# Substitutions in a minibinder against cytochrome c

Target, cytochrome c from Pseudomonadota: MNPVPALLVGTLLLGDAARADDVTYRQDIRPLWEQKCMACHGEGSPYLAEFDENKDKYKALNRGPRMDTYANLVTFVGWPDSGALMRRLDDGRHTKDGEPGNMYQHLGADERERQENLALFKAWVGEKGWVLKRFDELTRKELGRMRVAE

Starting minibinder, 91 residues: MRIFRYRDEEDGLSIEYDAERGDFDLEASERVDNSALFIALLAFRRMKEELGISEEEEEKVAESFAEMFPEELFRKFGLDRKKYLKLFRKL

Computed backbone of the complex, before any changes:
Amino acid sequence: MNPVPALLVGTLLLGDAARADDVTYRQDIRPLWEQKCMACHGEGSPYLAEFDENKDKYKALNRGPRMDTYANLVTFVGWPDSGALMRRLDDGRHTKDGEPGNMYQHLGADERERQENLALFKAWVGEKGWVLKRFDELTRKELGRMRVAE
Amino acid sequence: MRIFRYRDEEDGLSIEYDAERGDFDLEASERVDNSALFIALLAFRRMKEELGISEEEEEKVAESFAEMFPEELFRKFGLDRKKYLKLFRKL
Repeated sequence: MNPVPALLVGTLLLGDAARADDVTYRQDIRPLWEQKCMACHGEGSPYLAEFDENKDKYKALNRGPRMDTYANLVTFVGWPDSGALMRRLDDGRHTKDGEPGNMYQHLGADERERQENLALFKAWVGEKGWVLKRFDELTRKELGRMRVAE
Repeated sequence: MRIFRYRDEEDGLSIEYDAERGDFDLEASERVDNSALFIALLAFRRMKEELGISEEEEEKVAESFAEMFPEELFRKFGLDRKKYLKLFRKL
């Protein structure tokens, strides 16, 4: 009887499982952002404060707020613009009117690709943290469930 | 030694806390002012998990995080330092 092989296998599986199961910004979300979002939310776009002060100007240029770093992206997940990412990317499953968010179409060229990329965002935020509420409606438990691993 | 470190060089944001010395260091560039408040909440959550901070320590650390930001930043978002501190107590 050899107990060592069981412990050794468990140790290896734990290490691999922990890394394989984690969706992070740097490994998963950043590459996706560069492919699908960077044109309107990247280096040529203003940070949120400037965007809010000049919305008509930037919207006319097809520019949104700059979100091309971890720090700036999570602004639209948890606070201050709570739920904005989720409202814009949702496929309609969680929206009040059942319609997709206005950025869902940018997740892919067909429905399969859009759903695959939406699943990455949902895993990153955390399935239980995927809430569309604004900050004044957001509960402390909902906020605490947002993973957003870097 | 129980040291928590967070660094985001792209945005010039760094947080360091030495739990045994009580030394706290925050650096943030102006371009991340909007995100710094939420990142501080996320860093606080990570710090609790990594360092095992007691409930008594949590309140003092949260106050230190909140005091590092100018009141003018909170006002941009309809907040004050007291309302921001309530978010830490939720984590």

The target site had a hydrophobic centre formed by Ala71, Val74, Trp79, Phe135, Leu143 and Val148, bordered by polar residues including Arg26, Thr69, Asn72, Arg140 and Glu150. The starting binder met the centre with Leu37, Phe38, Ile39 and Leu42 of helix 1, supported by Phe77, Leu79 and Leu87. Its Tyr6, Glu10 and Asp11 made polar contacts at the border.

All structures and outcomes were computed, and none was measured experimentally. Each step altered the parent, meaning the best design up to that point.

## 1. p.Asp25Arg/p.Arg31Glu/p.Leu91Trp

This variant ranked worse than the starting design. Binder Arg31 had rested against target Tyr47, binder Leu91 had grazed target Gly144, and binder Asp25 had made no lasting contact. The variant could not be placed reliably, so the effects of the charge reversals and the bulky indole remained unresolved.

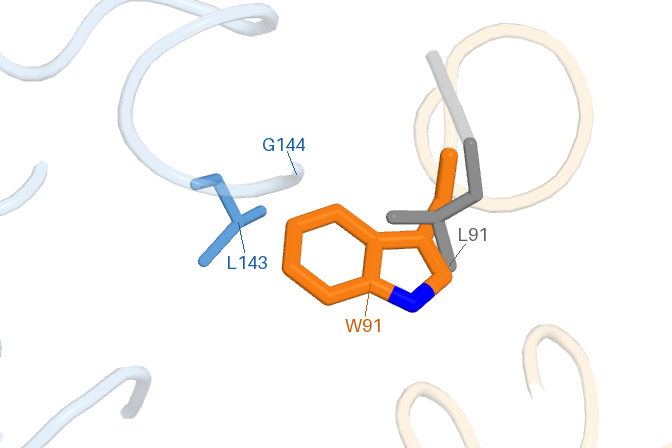
The p.Leu91Trp substitution, overlaid on the parent's pose near target Leu143 and Gly144, with the old side chain gray, the new one orange and target residues blue. The close-ups each come from a single predicted structure, whose polar contacts are dashed; the text goes by what most predictions agree on, which may be fewer bonds.

## 2. p.Arg5Ile/p.Pro70Ser/p.Phe77Gln

These substitutions were predicted to be deleterious. Of the replaced binder residues, only Phe77 had steadily engaged the target, at Trp79 and Pro80. Exchanging its ring for a flexible amide may have cost packing, although no dependable complex emerged to confirm this.

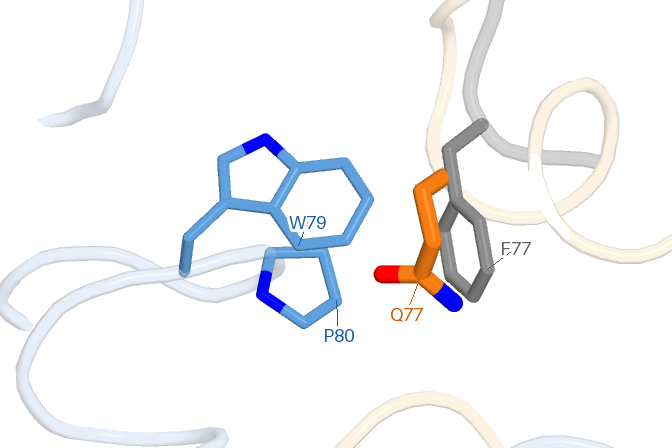
The p.Phe77Gln substitution, overlaid on the parent's pose beside target Trp79 and Pro80.

## 3. p.Ala36Val/p.Phe38Ala/p.Leu79Thr

The combination ranked better and became the parent. Binder Phe38 had reached target Val74, Gly78, Trp79 and Leu143, whereas alanine met only Thr75 and Trp79. Binder Thr79 lost the leucine's contact with target Trp79, and position 36 stayed off the interface.

Meanwhile, binder Leu41 and Tyr84 settled against target Trp79, although some border contacts disappeared. Removing the phenyl ring may have let these neighbours close around the indole, but that substitution was not tested alone.

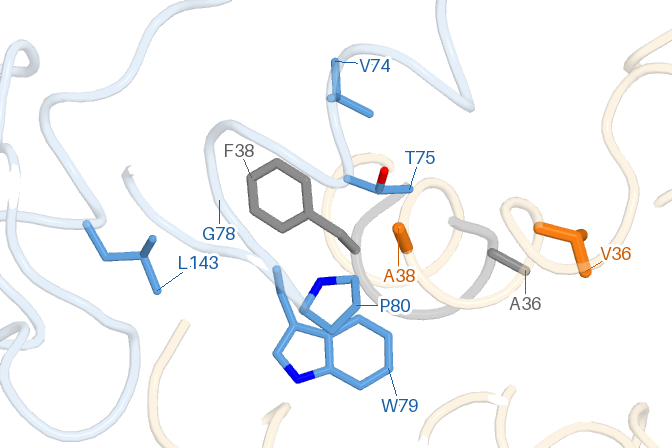
The p.Phe38Ala/p.Ala36Val substitutions with target Val74, Thr75, Trp79 and Leu143.

## 4. p.Val61Ile/p.Leu91Tyr

Predicted to be strongly beneficial, this pair was carried forward. Binder Leu91 had leaned on target Leu143. Tyrosine kept that contact, added target Phe135 and hydrogen-bonded to the backbone of target Trp79. A ring with a polar tip plausibly suited this hydrophobic patch beside exposed backbone. Binder position 61 had no steady target contact in either form, though it could have affected the fold.

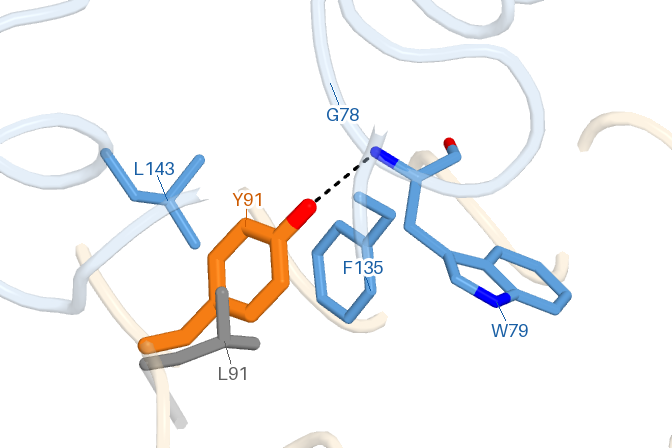
The p.Leu91Tyr substitution among target Gly78, Trp79, Phe135 and Leu143.

## 5. p.Asp33Lys/p.Tyr91Leu

The result ranked far worse than the parent. Back at binder position 91, leucine merely brushed target Arg140, giving up the tyrosine's packing and hydrogen bond. This supported a role for tyrosine without isolating it, because binder Lys33 also lost the aspartate's contact with target Tyr47.

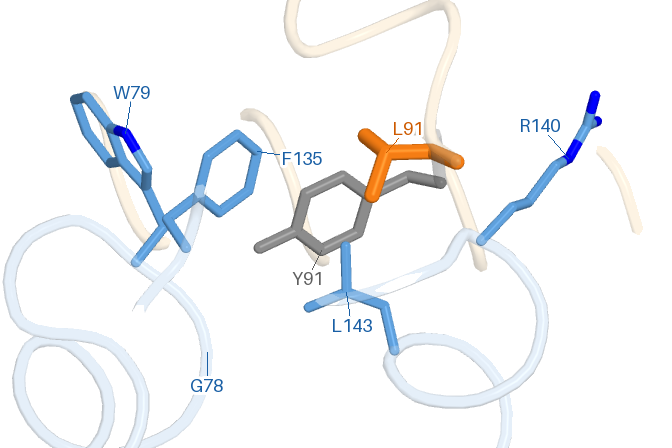
The p.Tyr91Leu substitution with target Trp79, Phe135, Arg140 and Leu143.

## 6. p.Ser35Asn/p.Leu42Phe

This pair ranked worse. Binder Asn35 preserved the serine's hydrogen bond to target Asn72 and also reached Thr75. Binder Phe42 extended beyond target Val74 to Gly78 and Val148. Elsewhere, binder Asp11 lost its salt bridge to target Arg26 but gained a hydrogen bond to Thr69. The larger side chains may have shifted the fit, though the contacts gave no clear explanation.

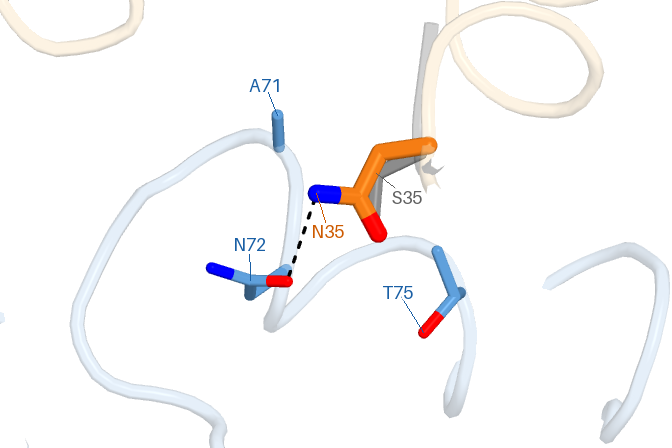
The p.Ser35Asn substitution beside target Ala71, Asn72 and Thr75.

## 7. p.Ala43Ile/p.Arg46Pro/p.Phe77His

Together these were predicted to be beneficial, and the variant became the parent. Binder His77 stayed against target Trp79 but no longer met Pro80, while binder positions 43 and 46 remained without steady contacts. Binder Val32 and Asn34 gained packing against target Thr69 and Tyr47, respectively, as some other contacts lapsed. Unlike the glutamine of step 2, histidine retained a flat ring, which may have suited the indole. The source of the gain was nevertheless unclear.

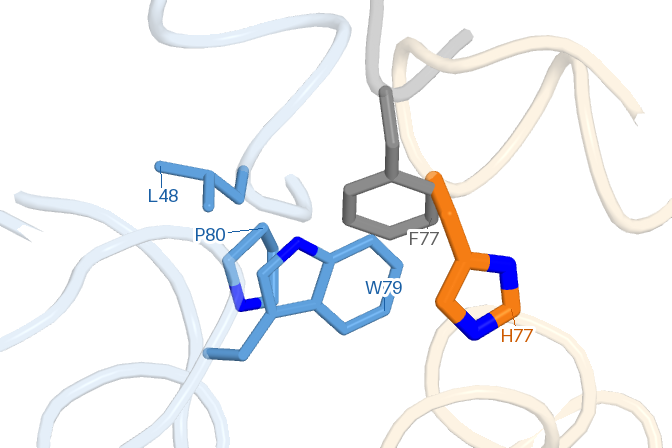
The p.Phe77His substitution near target Leu48, Trp79 and Pro80.

## 8. p.Ala38Gly/p.Leu42Glu/p.Lys90Pro

This set was predicted to be strongly deleterious. Binder Gly38 scarcely reached target Trp79, and binder Glu42 lost target Val74 while bringing a charge to a hydrophobic surface. Proline removed binder Lys90's hydrogen bonds to the backbone of target Phe135 and Leu138, and the neighbouring binder Tyr91 lost its packing. Glycine and proline may also have destabilized their helices.

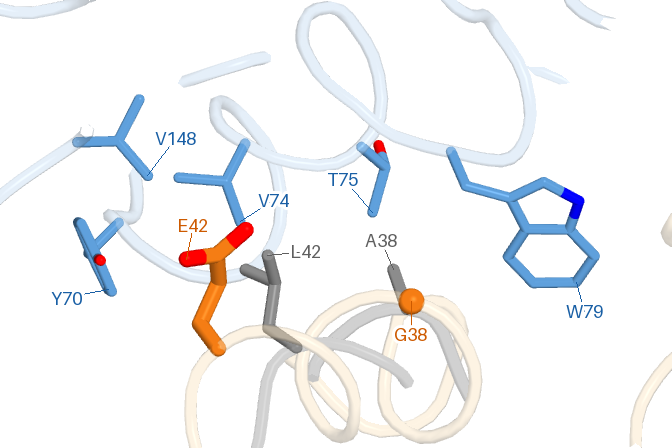
The p.Leu42Glu/p.Ala38Gly substitutions with target Val74, Thr75, Trp79 and Val148.

## 9. p.Lys76Arg/p.Asp80Thr

The variant ranked far worse. Binder position 76 only skimmed target Ala49 with either side chain, and binder position 80 made no persistent contact. Binder Lys90 gained packing against target Arg140. These contacts did not account for so large a drop.

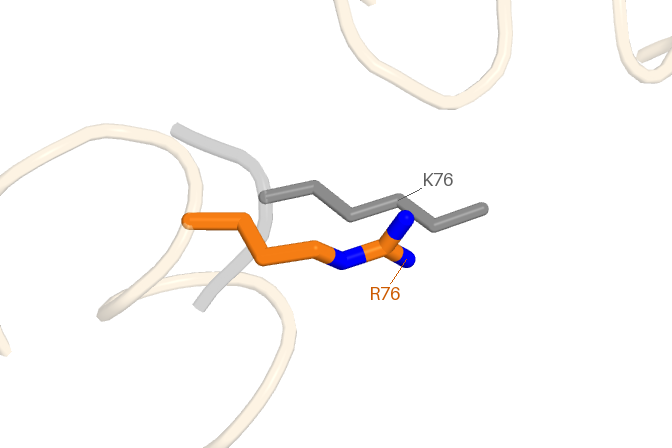
The p.Lys76Arg substitution, with no target residue near enough to be drawn.

## 10. p.Asp11Glu/p.Ser35Ala/p.Leu42Gly

A strongly deleterious effect was predicted, and the variant's placement was uncertain. In the parent, binder Asp11 had formed a salt bridge with target Arg26, binder Ser35 had hydrogen-bonded to target Asn72, and binder Leu42 had covered target Val74 and Val148. Lengthening the acid, removing the hydroxyl and deleting the leucine side chain could each have disturbed the interface.

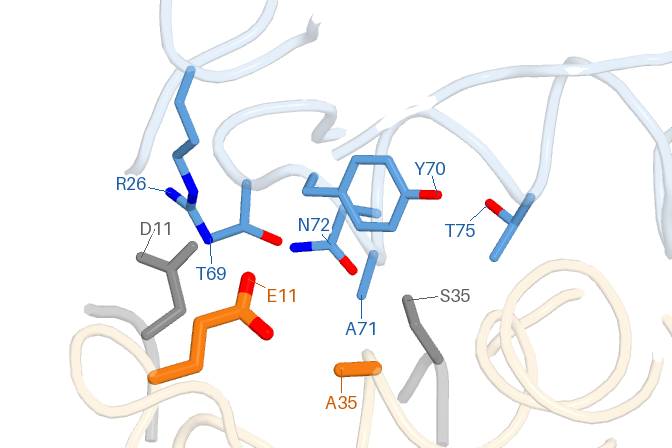
The p.Asp11Glu/p.Ser35Ala substitutions near target Arg26, Thr69, Ala71 and Asn72.

## 11. p.Leu42Pro/p.Lys76Glu/p.Leu87Met

Against the parent, this design ranked far worse. Binder Pro42 made only glancing contact with target Tyr70, Val74 and Val148, and may have distorted helix 1. Binder Met87 kept the leucine's contacts with target Trp79 and Phe135, but binder Tyr91 came away from the latter. Binder Glu76, like the lysine, hardly met target Ala49.

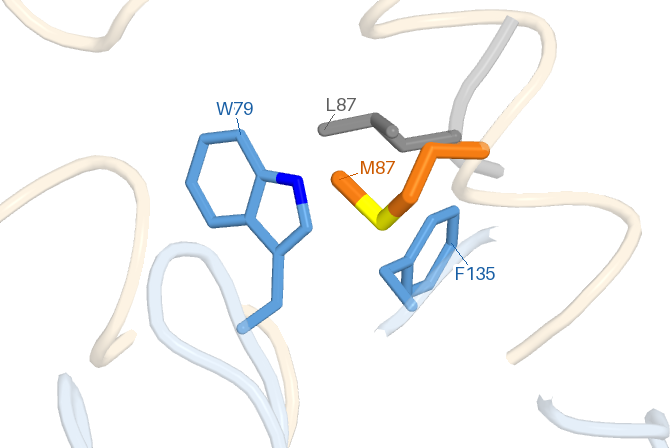
The p.Leu87Met substitution beside target Trp79 and Phe135.

## 12. p.Val32Trp/p.Leu87Thr/p.Arg89Tyr

These substitutions ranked far worse and yielded no trustworthy complex. Binder Val32 had fitted against target Thr69 and Ala71, where tryptophan may have been too large. Threonine was possibly too short and polar to replace binder Leu87 against target Trp79 and Phe135. Binder Arg89 had made only marginal contact with target Arg140.

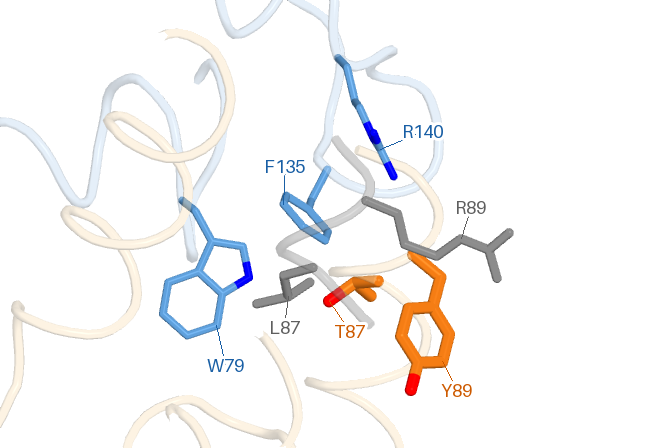
The p.Leu87Thr/p.Arg89Tyr substitutions with target Trp79, Phe135 and Arg140.

## 13. p.Tyr6Asn/p.Leu37Phe/p.Lys90Tyr

The combination was predicted to be strongly deleterious. Binder Tyr6 had hydrogen-bonded to target Glu150, binder Leu37 had lain against target Trp79, and binder Lys90 had bonded to the target backbone at Phe135 and Leu138. A shorter amide and a rigid phenol might not reproduce those bonds, but the new geometry was too uncertain to tell.

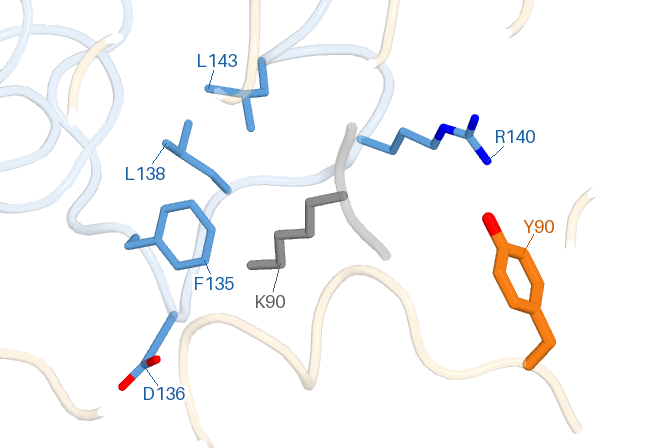
The p.Lys90Tyr substitution, overlaid on the parent's pose near target Phe135, Asp136, Leu138 and Arg140.

## 14. p.Arg31Lys/p.Ala38Pro

This step ranked worse. Lysine escaped binder Arg31's proximity to the like charges of target Arg30 and Arg66, but lost the salt bridge and backbone hydrogen bond with target Asp68. Arginine's broader hydrogen-bonding group may have fitted that loop better. Binder Pro38 still touched target Trp79, although it could have strained the helix.

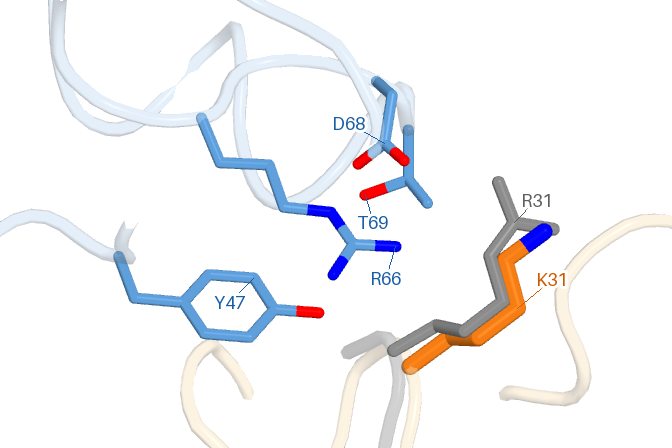
The p.Arg31Lys substitution among target Tyr47, Arg66, Asp68 and Thr69.

## 15. p.Leu37Phe/p.Leu42Gln/p.Leu87Ile

The design ranked far worse. Binder Phe37 and Ile87 retained the leucines' target partners, whereas the polar Gln42 kept target Val148 but lost Val74. Binder His77 and Tyr91 also parted from target Trp79 and Phe135, respectively, suggesting a looser fit across the hydrophobic centre.

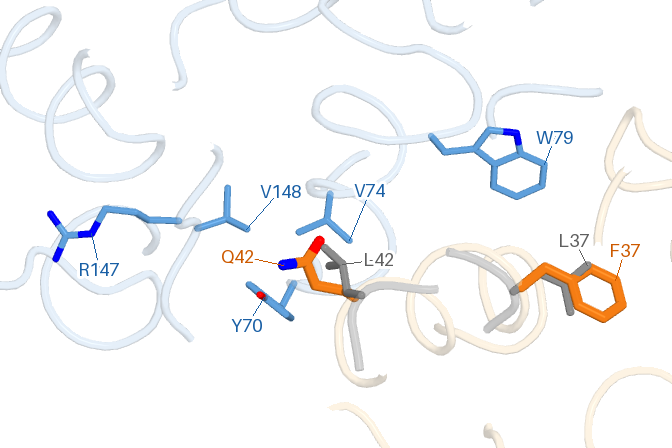
The p.Leu42Gln/p.Leu37Phe substitutions with target Tyr70, Val74, Trp79 and Val148.

## The resulting design and the target's preferences

The best design was the step 7 variant, which combined the substitutions of steps 3, 4 and 7. It ranked far better than the start, and its interface was predicted with confidence.

Final sequence: MRIFRYRDEEDGLSIEYDAERGDFDLEASERVDNSVLAIALLIFRPMKEELGISEEEEEKIAESFAEMFPEELFRKHGTDRKKYLKLFRKY

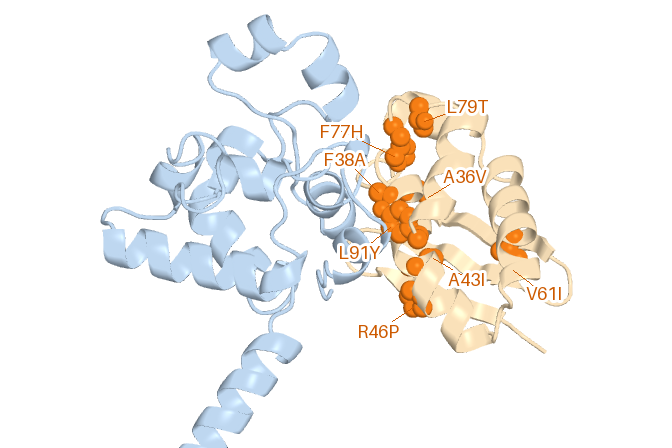
The final complex, with the target pale blue, the binder pale orange and side chains that differ from the start as orange spheres.

Because substitutions always came in groups, preferences at single positions remained inferences. The predictions favored enclosing target Trp79 with binder Leu37, Leu41, Tyr84 and Leu87, together with a small alanine at 38 and a ring at 77. They also favored leucine at binder position 42, against target Val74 and Val148, and tyrosine at binder position 91, against target Phe135 and Leu143.

At the border, the predictions favored keeping the polar links from binder Tyr6 to target Glu150, binder Asp11 to target Arg26, binder Arg31 to target Asp68, binder Ser35 to target Asn72, and binder Lys90 to the target backbone. They disfavored binders with glycine or proline at 38 or 42, a polar or aromatic side chain at 42, phenylalanine at 37, or any of the replacements tried for Leu87 and Lys90.